# Reshaping a minibinder against a beetle MD-2-related protein

The surface this binder covers joins two stretches of the target: strands and a loop rich in proline and methionine, and a neighbouring patch where isoleucine and phenylalanine lie among polar side chains. The target is an MD-2-related lipid-recognition domain-containing protein from Tenebrionidae, the darkling beetles. All structures and binding outcomes here are computed, not measured.

Target sequence: MFSKDATALVALLLVIFIRPSKACNGYTLKVNRVKNCIENSVIKVENGDASLDKDCNLILKGCLNFPKGFKTAKGKYVLKKAPMPPMDGELDFCDAVSGLDDPQIVNVAKMYNMPSKCPIPPGKACGDPNKKISISKFKNQLGIAAGTIDLKLDVDHDTGKTCIDINLTLSKARARG

Starting binder: SKLEKLKEKFKKYFGGGDFSFFFMFFKLLENLEDQGIDVNDFPMDEIDFENMTLEDWEKFLDDFFDFLEQ

In silico complex, binder last:
């Protein structure tokens, strides 16, 4: 049995070394859920996750499995973030103009080592920890996205449908000090 | 509604489109930086966004667009 002094010292050292995850400008990204919402999704997410590091790099993890590939990808999304009412929109992931001009789509493809142009052949692509994207230019505006975001993405393909349900939280975890 | 008025202000600055508020806002920030406008001159890092009401968001956007108009 450890002495009271040794036990207190160990507890104090654990408190000192137990820190919140490193955060971009005080903000921590937590992925609460990434789920395929249909059984035969054309794009299947496997072990989906994401994080921000202390240098404000976005890192995507997990794999995208697309065993049939696709030539078309017309998506609809619903985004929910309190206190705003639900917001919806449409994206064509295979439109050369919107795909090439939308840095979010290009960045996601790069992070997975996935082709960024359709047609997408059958395959599997996984997150590469060496392919991170800096968002440090927005570090002072991250609060705008703070809170819990629910995003549902429904995509129509020539080879079937994709449905992905994402829930994530961006929060400022730490008082200054 | 007040949210519809805020969407109209976003359409004014982006020339239209039916994008979500948050995607439009970060797209606006990127365009302002490309035009050489330093968005850090409008301080946001002290704002408690996680606890803002819809009315607080409306005031924030009004203040931000006033900053953009000088």
């Amino acid at each position: 049995m450890f002495s009271k002094d040794a036990t207190a010292l160990v507890a104090l050292l654990l408190v000192i070394f137990i820190r919140p995850s490193k955060a971009c400008n005080g903000y921590t990204l937590k992925v609460n859920r990434v789920k395929n919402c249909i059984e035969n999704s054309v794009i299947k997410v496997e072990n989906g996750d994401a994080s921000l590091d202390k240098d404000c790099n976005l890192i995507l993890k997990g794999c995208l499995n697309f065993p049939k590939g696709f030539k078309t990808a017309k998506g609809k999304y619903v985004l929910k973030k309190a206190p705003m009412p639900p917001m919806d929109g449409e994206l064509d992931f295979c439109d050369a103009v919107s795909g090439l001009d939308d840095p979010q789509i290009v960045n996601v493809a790069k992070m997975y080592n996935m082709p960024s142009k359709c047609p997408i052949p059958p395959g599997k692509a996984c997150g590469d920890p060496n392919k991170k994207i800096s968002i440090s230019k927005f570090k002072n505006q991250l609060g705008i996205a703070a809170g819990t975001i629910d995003l549902k993405l429904d995509v129509d393909h020539d080879t079937g449908k994709t449905c992905i349900d994402i829930n994530l939280t961006l929060s400022k975890a730490r008082a200054r000090g | 509604s007040k949210l519809e008025k805020l969407k109209e202000k976003f359409k004014k600055y982006f020339g239209g489109g039916d994008f979500s508020f948050f995607f439009m806002f970060f797209k606006l920030l990127e365009n302002l930086e490309d035009q050489g406008i330093d968005v850090n001159d409008f301080p946001m890092d002290e704002i408690d966004f996680e606890n803002m009401t819809l009315e607080d968001w409306e005031k924030f956007l009004d203040d931000f667009f006033d900053f953009l108009e000088q």

The binder has 70 residues in three helices and their loops, so any higher residue number belongs to the target. Each round edits the best design so far and is compared with it.

## Round 1: F14L and V39I

The binder's Phe14, in helix 1, has no lasting target contact, and its loop residue Val39 only grazes the target's Gln141. How would F14L and V39I change engagement?

They strengthen predicted engagement, and both are kept. Leu14 rests on Met84, while Ile39 reaches Phe138 and Gln141. Either added nonpolar contact could explain the gain.

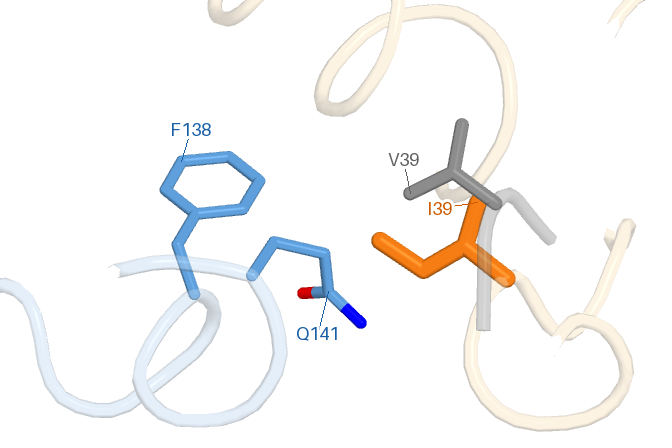
V39I beside the target's Phe138 and Gln141, with the old side chain gray, the new one orange and target residues blue. Here and below, any dashes link polar atoms that lie close in one sampled model; the discussion ignores those that don't recur across predictions.

## Round 2: M52W

Met52, in a binder loop, brushes the target's Pro83. Should we expect M52W to boost binding?

No, expect a decline, so methionine stays. Tryptophan hardly reaches Pro83 either, suggesting that its bulk buys nothing. Elsewhere the binder gains contacts with Tyr77, Asp88 and Gly89, but its Glu50 loses Ser171 and Lys172.

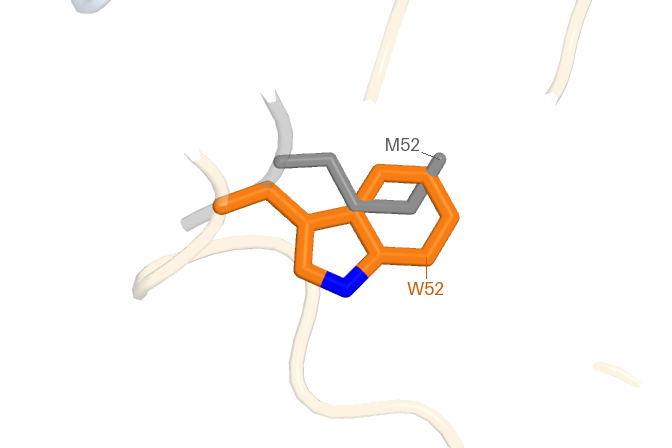
M52W, with no target residue near enough to draw.

## Round 3: F19M and W57V

The binder's Phe19, in helix 2, lies against Tyr77 and Leu79, and its Trp57, in helix 3, spans Pro83, Met84 and Ile144. What would F19M and W57V do to binding strength, if anything?

They are predicted to weaken it, and are dropped. The binder cannot be placed reliably, so there are no new contacts to read. Valine is plausibly too short to bridge both target stretches, though F19M may also contribute.

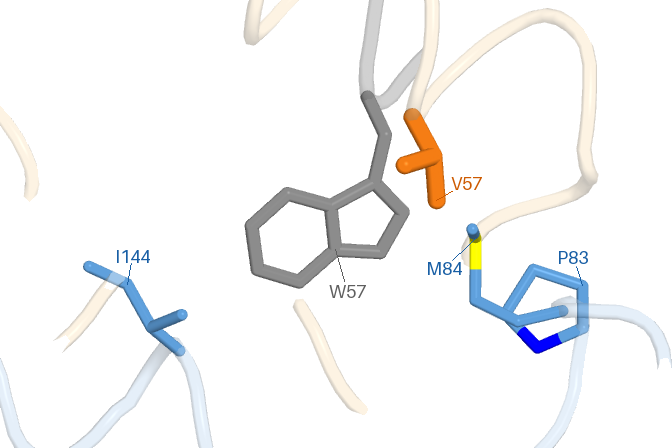
W57V with the target's Pro83, Met84 and Ile144.

## Round 4: F49V and L54V

The binder's loop residue Phe49 covers Gly143 and Ile144, and its Leu54, in helix 3, meets Pro83. Does binding survive F49V and L54V intact?

No, predicted binding weakens sharply, and neither is kept. No dependable bound arrangement emerges. Shrinking two nonpolar side chains probably leaves too little to fill the interface.

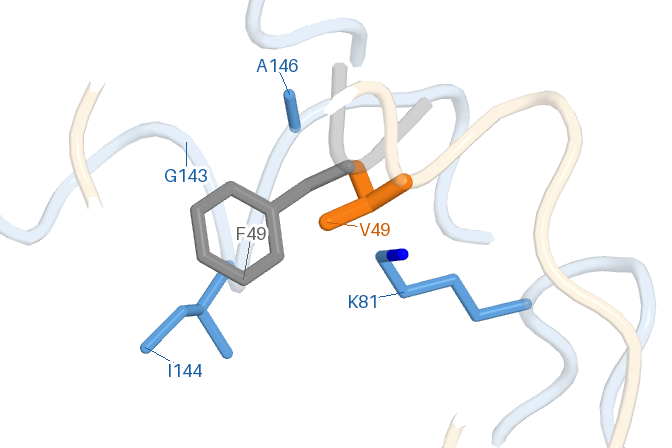
F49V near the target's Gly143, Ile144 and Ala146.

## Round 5: G16S and M44F

Gly16, in binder helix 1, makes no consistent contact, while Met44, in a binder loop, sits on Gln141 and Ile144. Is binding preserved, improved or reduced by G16S and M44F?

Improved, in the prediction, and both carry forward. Phe44 keeps the same partners, perhaps fitting them better as a rigid ring, and Ser16 skims Pro85. The binder's Glu33 also gains Lys137 as its Phe26 loses Gln141. Neither edit can claim the credit alone.

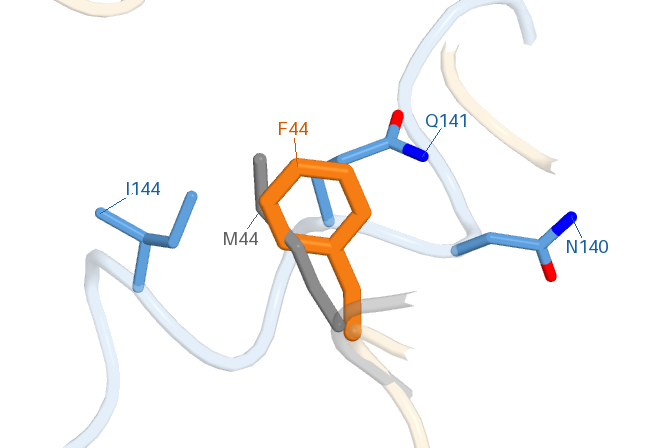
M44F beside the target's Asn140, Gln141 and Ile144.

## Round 6: D48Y and M52V

In the binder's loop, Asp48 has no stable partner and Met52 just reaches Pro83. What consequence would you predict for D48Y and M52V?

Much weaker modelled engagement, so both are discarded. Tyr48 meets the target's Tyr27, Ala146 and Lys172, hydrogen bonding to the lysine's backbone. However, the binder's Ile39 and Glu50 lose packing, and its Phe49 trades packing on Gly143 for a backbone hydrogen bond. The new contacts may come at the expense of the loop's fit.

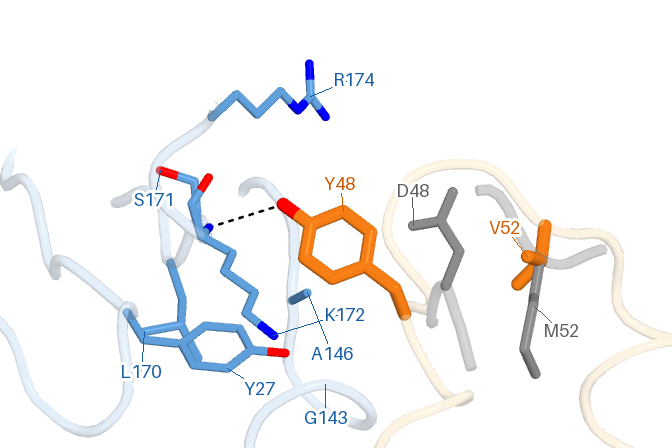
D48Y and M52V, with target residues including Tyr27, Ala146 and Lys172.

## Round 7: D45E

The binder's loop residue Asp45 falls almost short of Asn140. How would D45E change engagement?

It strengthens computed engagement and is kept. Glu45 lies against Asn140 and hydrogen bonds to the target's Asn25, although contacts with Lys137 and Met84 lapse elsewhere. The charge is unchanged, so the extra methylene's reach is the likely benefit.

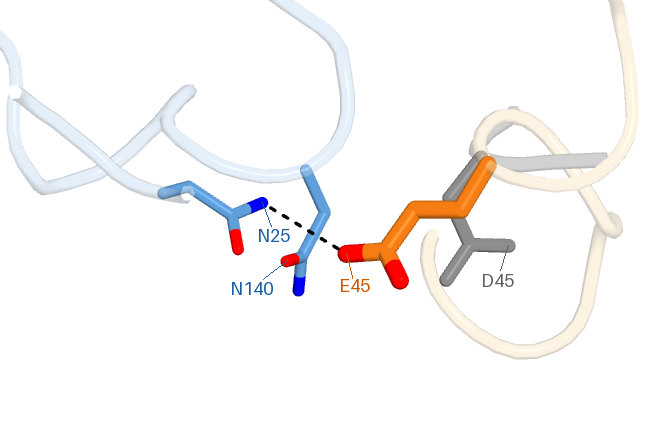
D45E with the target's Asn25 and Asn140.

## Round 8: F22Y and E33M

In binder helix 2, Phe22 touches Lys81, Met84 and Ile144, while Glu33 now has no steady partner. Should we expect F22Y and E33M to boost binding?

Yes, a boost is predicted, and both stay. Tyr22 retains the ring's contacts and adds a hydrogen bond to Lys81. Met33 and the binder's Glu30 settle against Phe138. The hydroxyl, the fuller cover of Phe138, or both may be responsible.

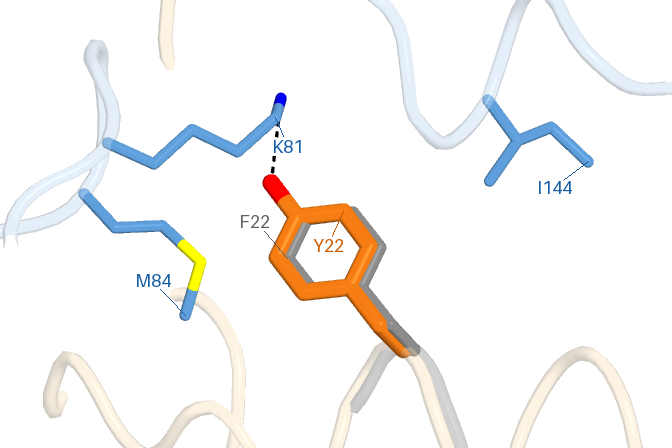
F22Y among the target's Lys81, Met84 and Ile144.

## Round 9: F21Y and L29I

Also in binder helix 2, Phe21 grazes Met84 and Leu29 rests on Gln141. What would you expect F21Y and L29I to do to binding?

They weaken it greatly in the prediction and are dropped. Tyr21 meets Met84 and Ile29 adds Phe138, but the binder's Met33 loses that ring. Beta-branched isoleucine may suit the helix less well, though the contacts hardly explain so large a fall.

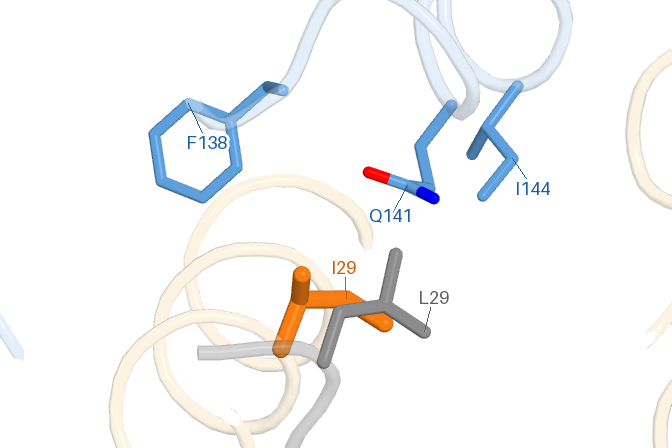
L29I near the target's Phe138, Gln141 and Ile144.

## Round 10: G17N and F23L

The binder's loop residue Gly17 skims Met84, Pro85 and Met87, and its Phe23, in helix 2, brushes Gln104. Does binding come through G17N and F23L intact?

No, modelled binding weakens, and neither is retained. Asn17 forms a backbone hydrogen bond with Asp88, but the binder's Phe19 leaves Lys80, Lys81 and Met84 for Tyr77. Replacing flexible glycine may reshape the entry to helix 2.

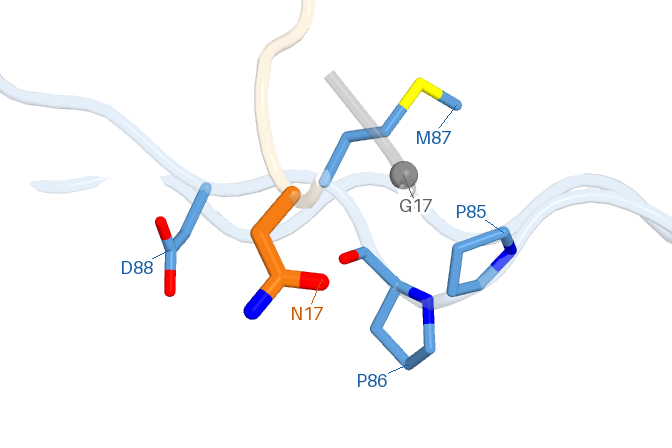
G17N near the target's Pro85, Met87 and Asp88, with the old binder laid onto the new pose.

## Round 11: F49R and T53M

In the binder's loop, Phe49 lies over Gly143 and Ile144, and Thr53 scarcely meets Pro83. Do F49R and T53M preserve, improve or reduce binding?

They reduce predicted binding steeply and are discarded. Arg49 keeps only Gly143, Met53 finds no lasting partner, and contacts with Lys80, Asn140 and Ser171 slip. As with F49V, removing the ring from nonpolar Ile144 is a likely cost, though neither edit is tested alone.

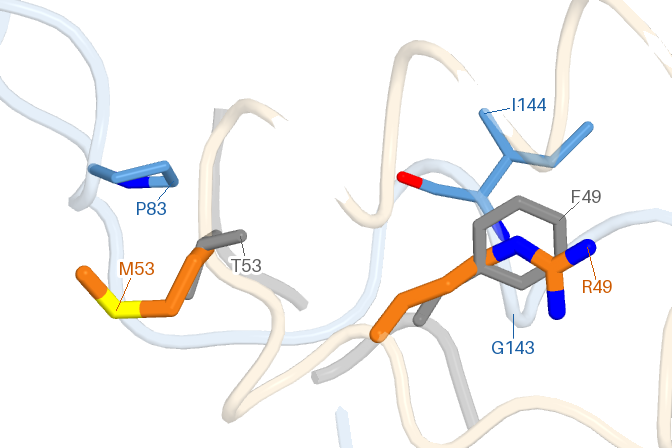
F49R and T53M with the target's Pro83, Gly143 and Ile144.

## Round 12: D18F and E45F

In the binder's loops, Asp18 grazes Met84 and Met87, while Glu45 holds the target's Asn25 and Asn140. What do you predict for engagement after D18F and E45F?

Weaker engagement is expected, so both are dropped. Phe18 nestles against Leu79, Lys81, Met84 and Met87, but seems to displace the binder's Phe19 from much of that patch. Phe45 holds nothing steadily, forfeiting glutamate's hydrogen bond.

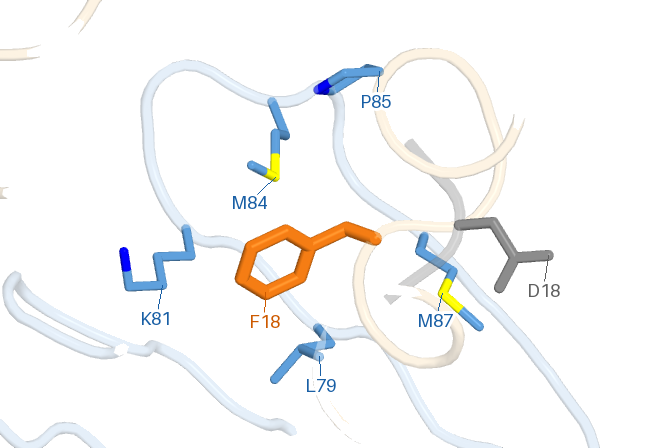
D18F among the target's Leu79, Lys81, Met84 and Met87.

## Round 13: D18S and L54H

The binder's Asp18 sits at the fringe of Met84 and Met87, and its Leu54 leans on Pro83. How would D18S and L54H change engagement?

They weaken computed engagement severely, and neither stays. Ser18 remains peripheral, while His54 lets go of Pro83. A more polar side chain probably suits proline's hydrocarbon ring poorly, though losing aspartate could matter too.

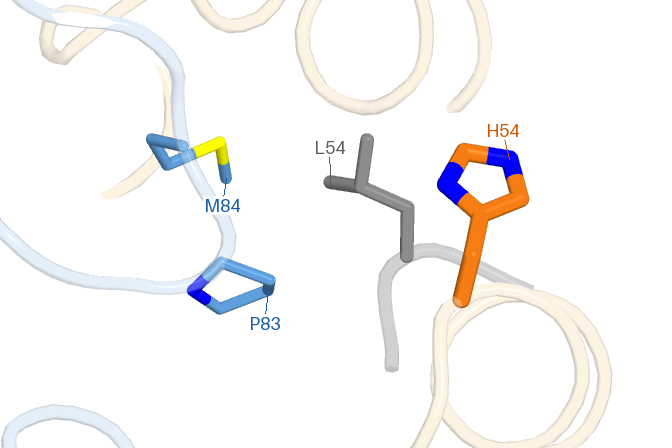
L54H beside the target's Pro83 and Met84.

## Round 14: F25Y and F26Y

In binder helix 2, Phe25 touches Ile144, and Phe26 sits among Phe138, Gln141, Ile144 and Ala145. Should F25Y and F26Y boost binding?

No, expect a decline, so the phenylalanines remain. Both tyrosines keep those contacts, and Tyr26 adds a hydrogen bond to Gln141's backbone. Stripping water from the hydroxyls may cost more than that bond returns.

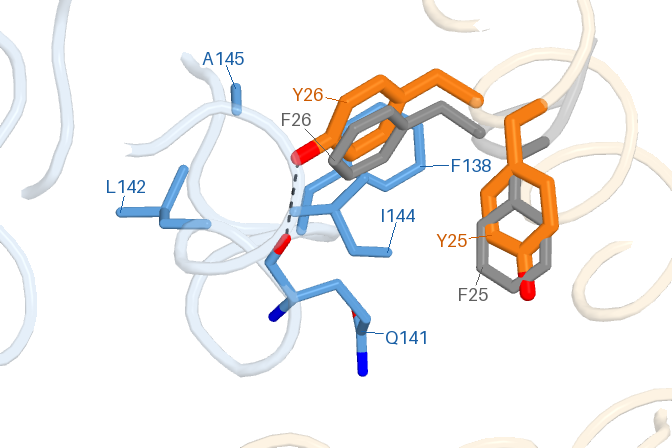
F25Y and F26Y with the target's Phe138, Gln141, Ile144 and Ala145.

## Round 15: E50Y and L54V

The binder's loop residue Glu50 touches Ala146 and Ser171 and hydrogen bonds to Lys172's backbone, while its Leu54 meets Pro83. What, if anything, would E50Y and L54V do to binding?

They are predicted to weaken it and are set aside. Tyr50 lies on Ala146 and Gly147 without the hydrogen bond, Val54 still reaches Pro83, and the binder's Phe19 loses contacts. The missing bond is one plausible cause, the shorter valine another.

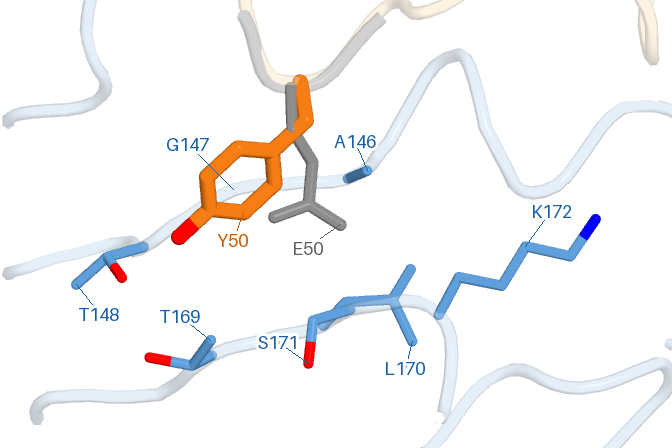
E50Y near the target's Ala146, Gly147, Ser171 and Lys172.

## Round 16: Y22V and E30L

In binder helix 2, Tyr22 hydrogen bonds to Lys81 and touches Met84 and Ile144, while Glu30 forms a salt bridge with Lys137 and rests on Phe138. What follows for engagement from Y22V and E30L?

Predicted engagement weakens, and neither is kept. Val22 reaches only Lys81 and Ala145, and Leu30 retains Phe138 but cannot pair with lysine's charge. Losing the ring and both polar links probably contributes.

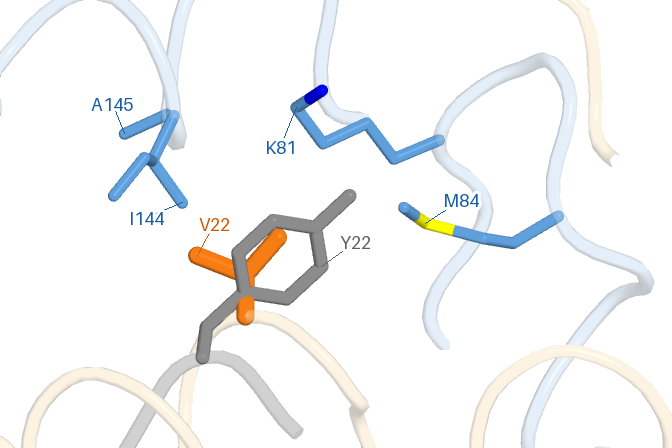
Y22V with the target's Lys81, Met84, Ile144 and Ala145.

## What this target wants

The best design overall carries F14L, G16S, F22Y, E33M, V39I, M44F and D45E. It is predicted to engage far better than the start, with a confidently modelled interface.

Final binder: SKLEKLKEKFKKYLGSGDFSFYFMFFKLLENLMDQGIDINDFPFEEIDFENMTLEDWEKFLDDFFDFLEQ

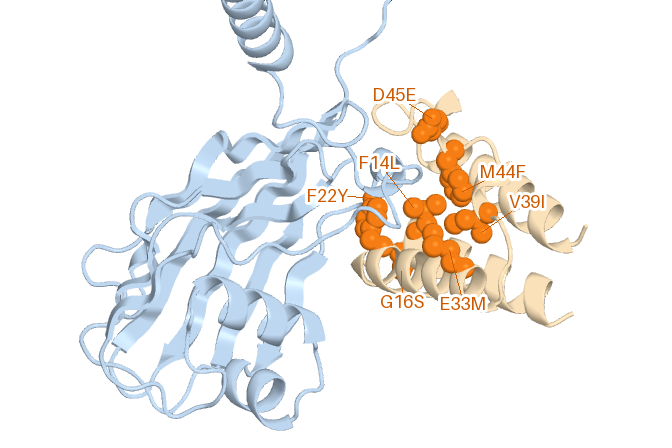
The final complex, with the target pale blue, the binder pale orange and changed side chains as orange spheres.

The predictions favor aromatic rings around the target's Ile144, supplied by the binder's Tyr22, Phe25, Phe26, Phe44, Phe49 and Trp57. Nonpolar binder side chains extend this core: Leu14 and Phe19 on Met84, Leu54 on Pro83, and Met33 on Phe138.

At the edges, they favor polar groups that reach a partner. The binder's Tyr22, Glu30, Glu45 and Glu50 pair respectively with the target's Lys81, Lys137, Asn25 and Lys172 backbone, and its Asn40 bonds to Asn140 and Gln141.

They disfavor removing the rings at binder positions 22, 49 and 57, adding hydroxyls at 25 and 26, shortening Leu54 or making it polar, and placing bulky rings at loop positions 18, 45, 48, 50 and 52. Most of these lessons rest on paired edits, so individual roles remain inferences. Throughout, the predictions tend to favor new contacts that leave the existing packing and polar links largely in place.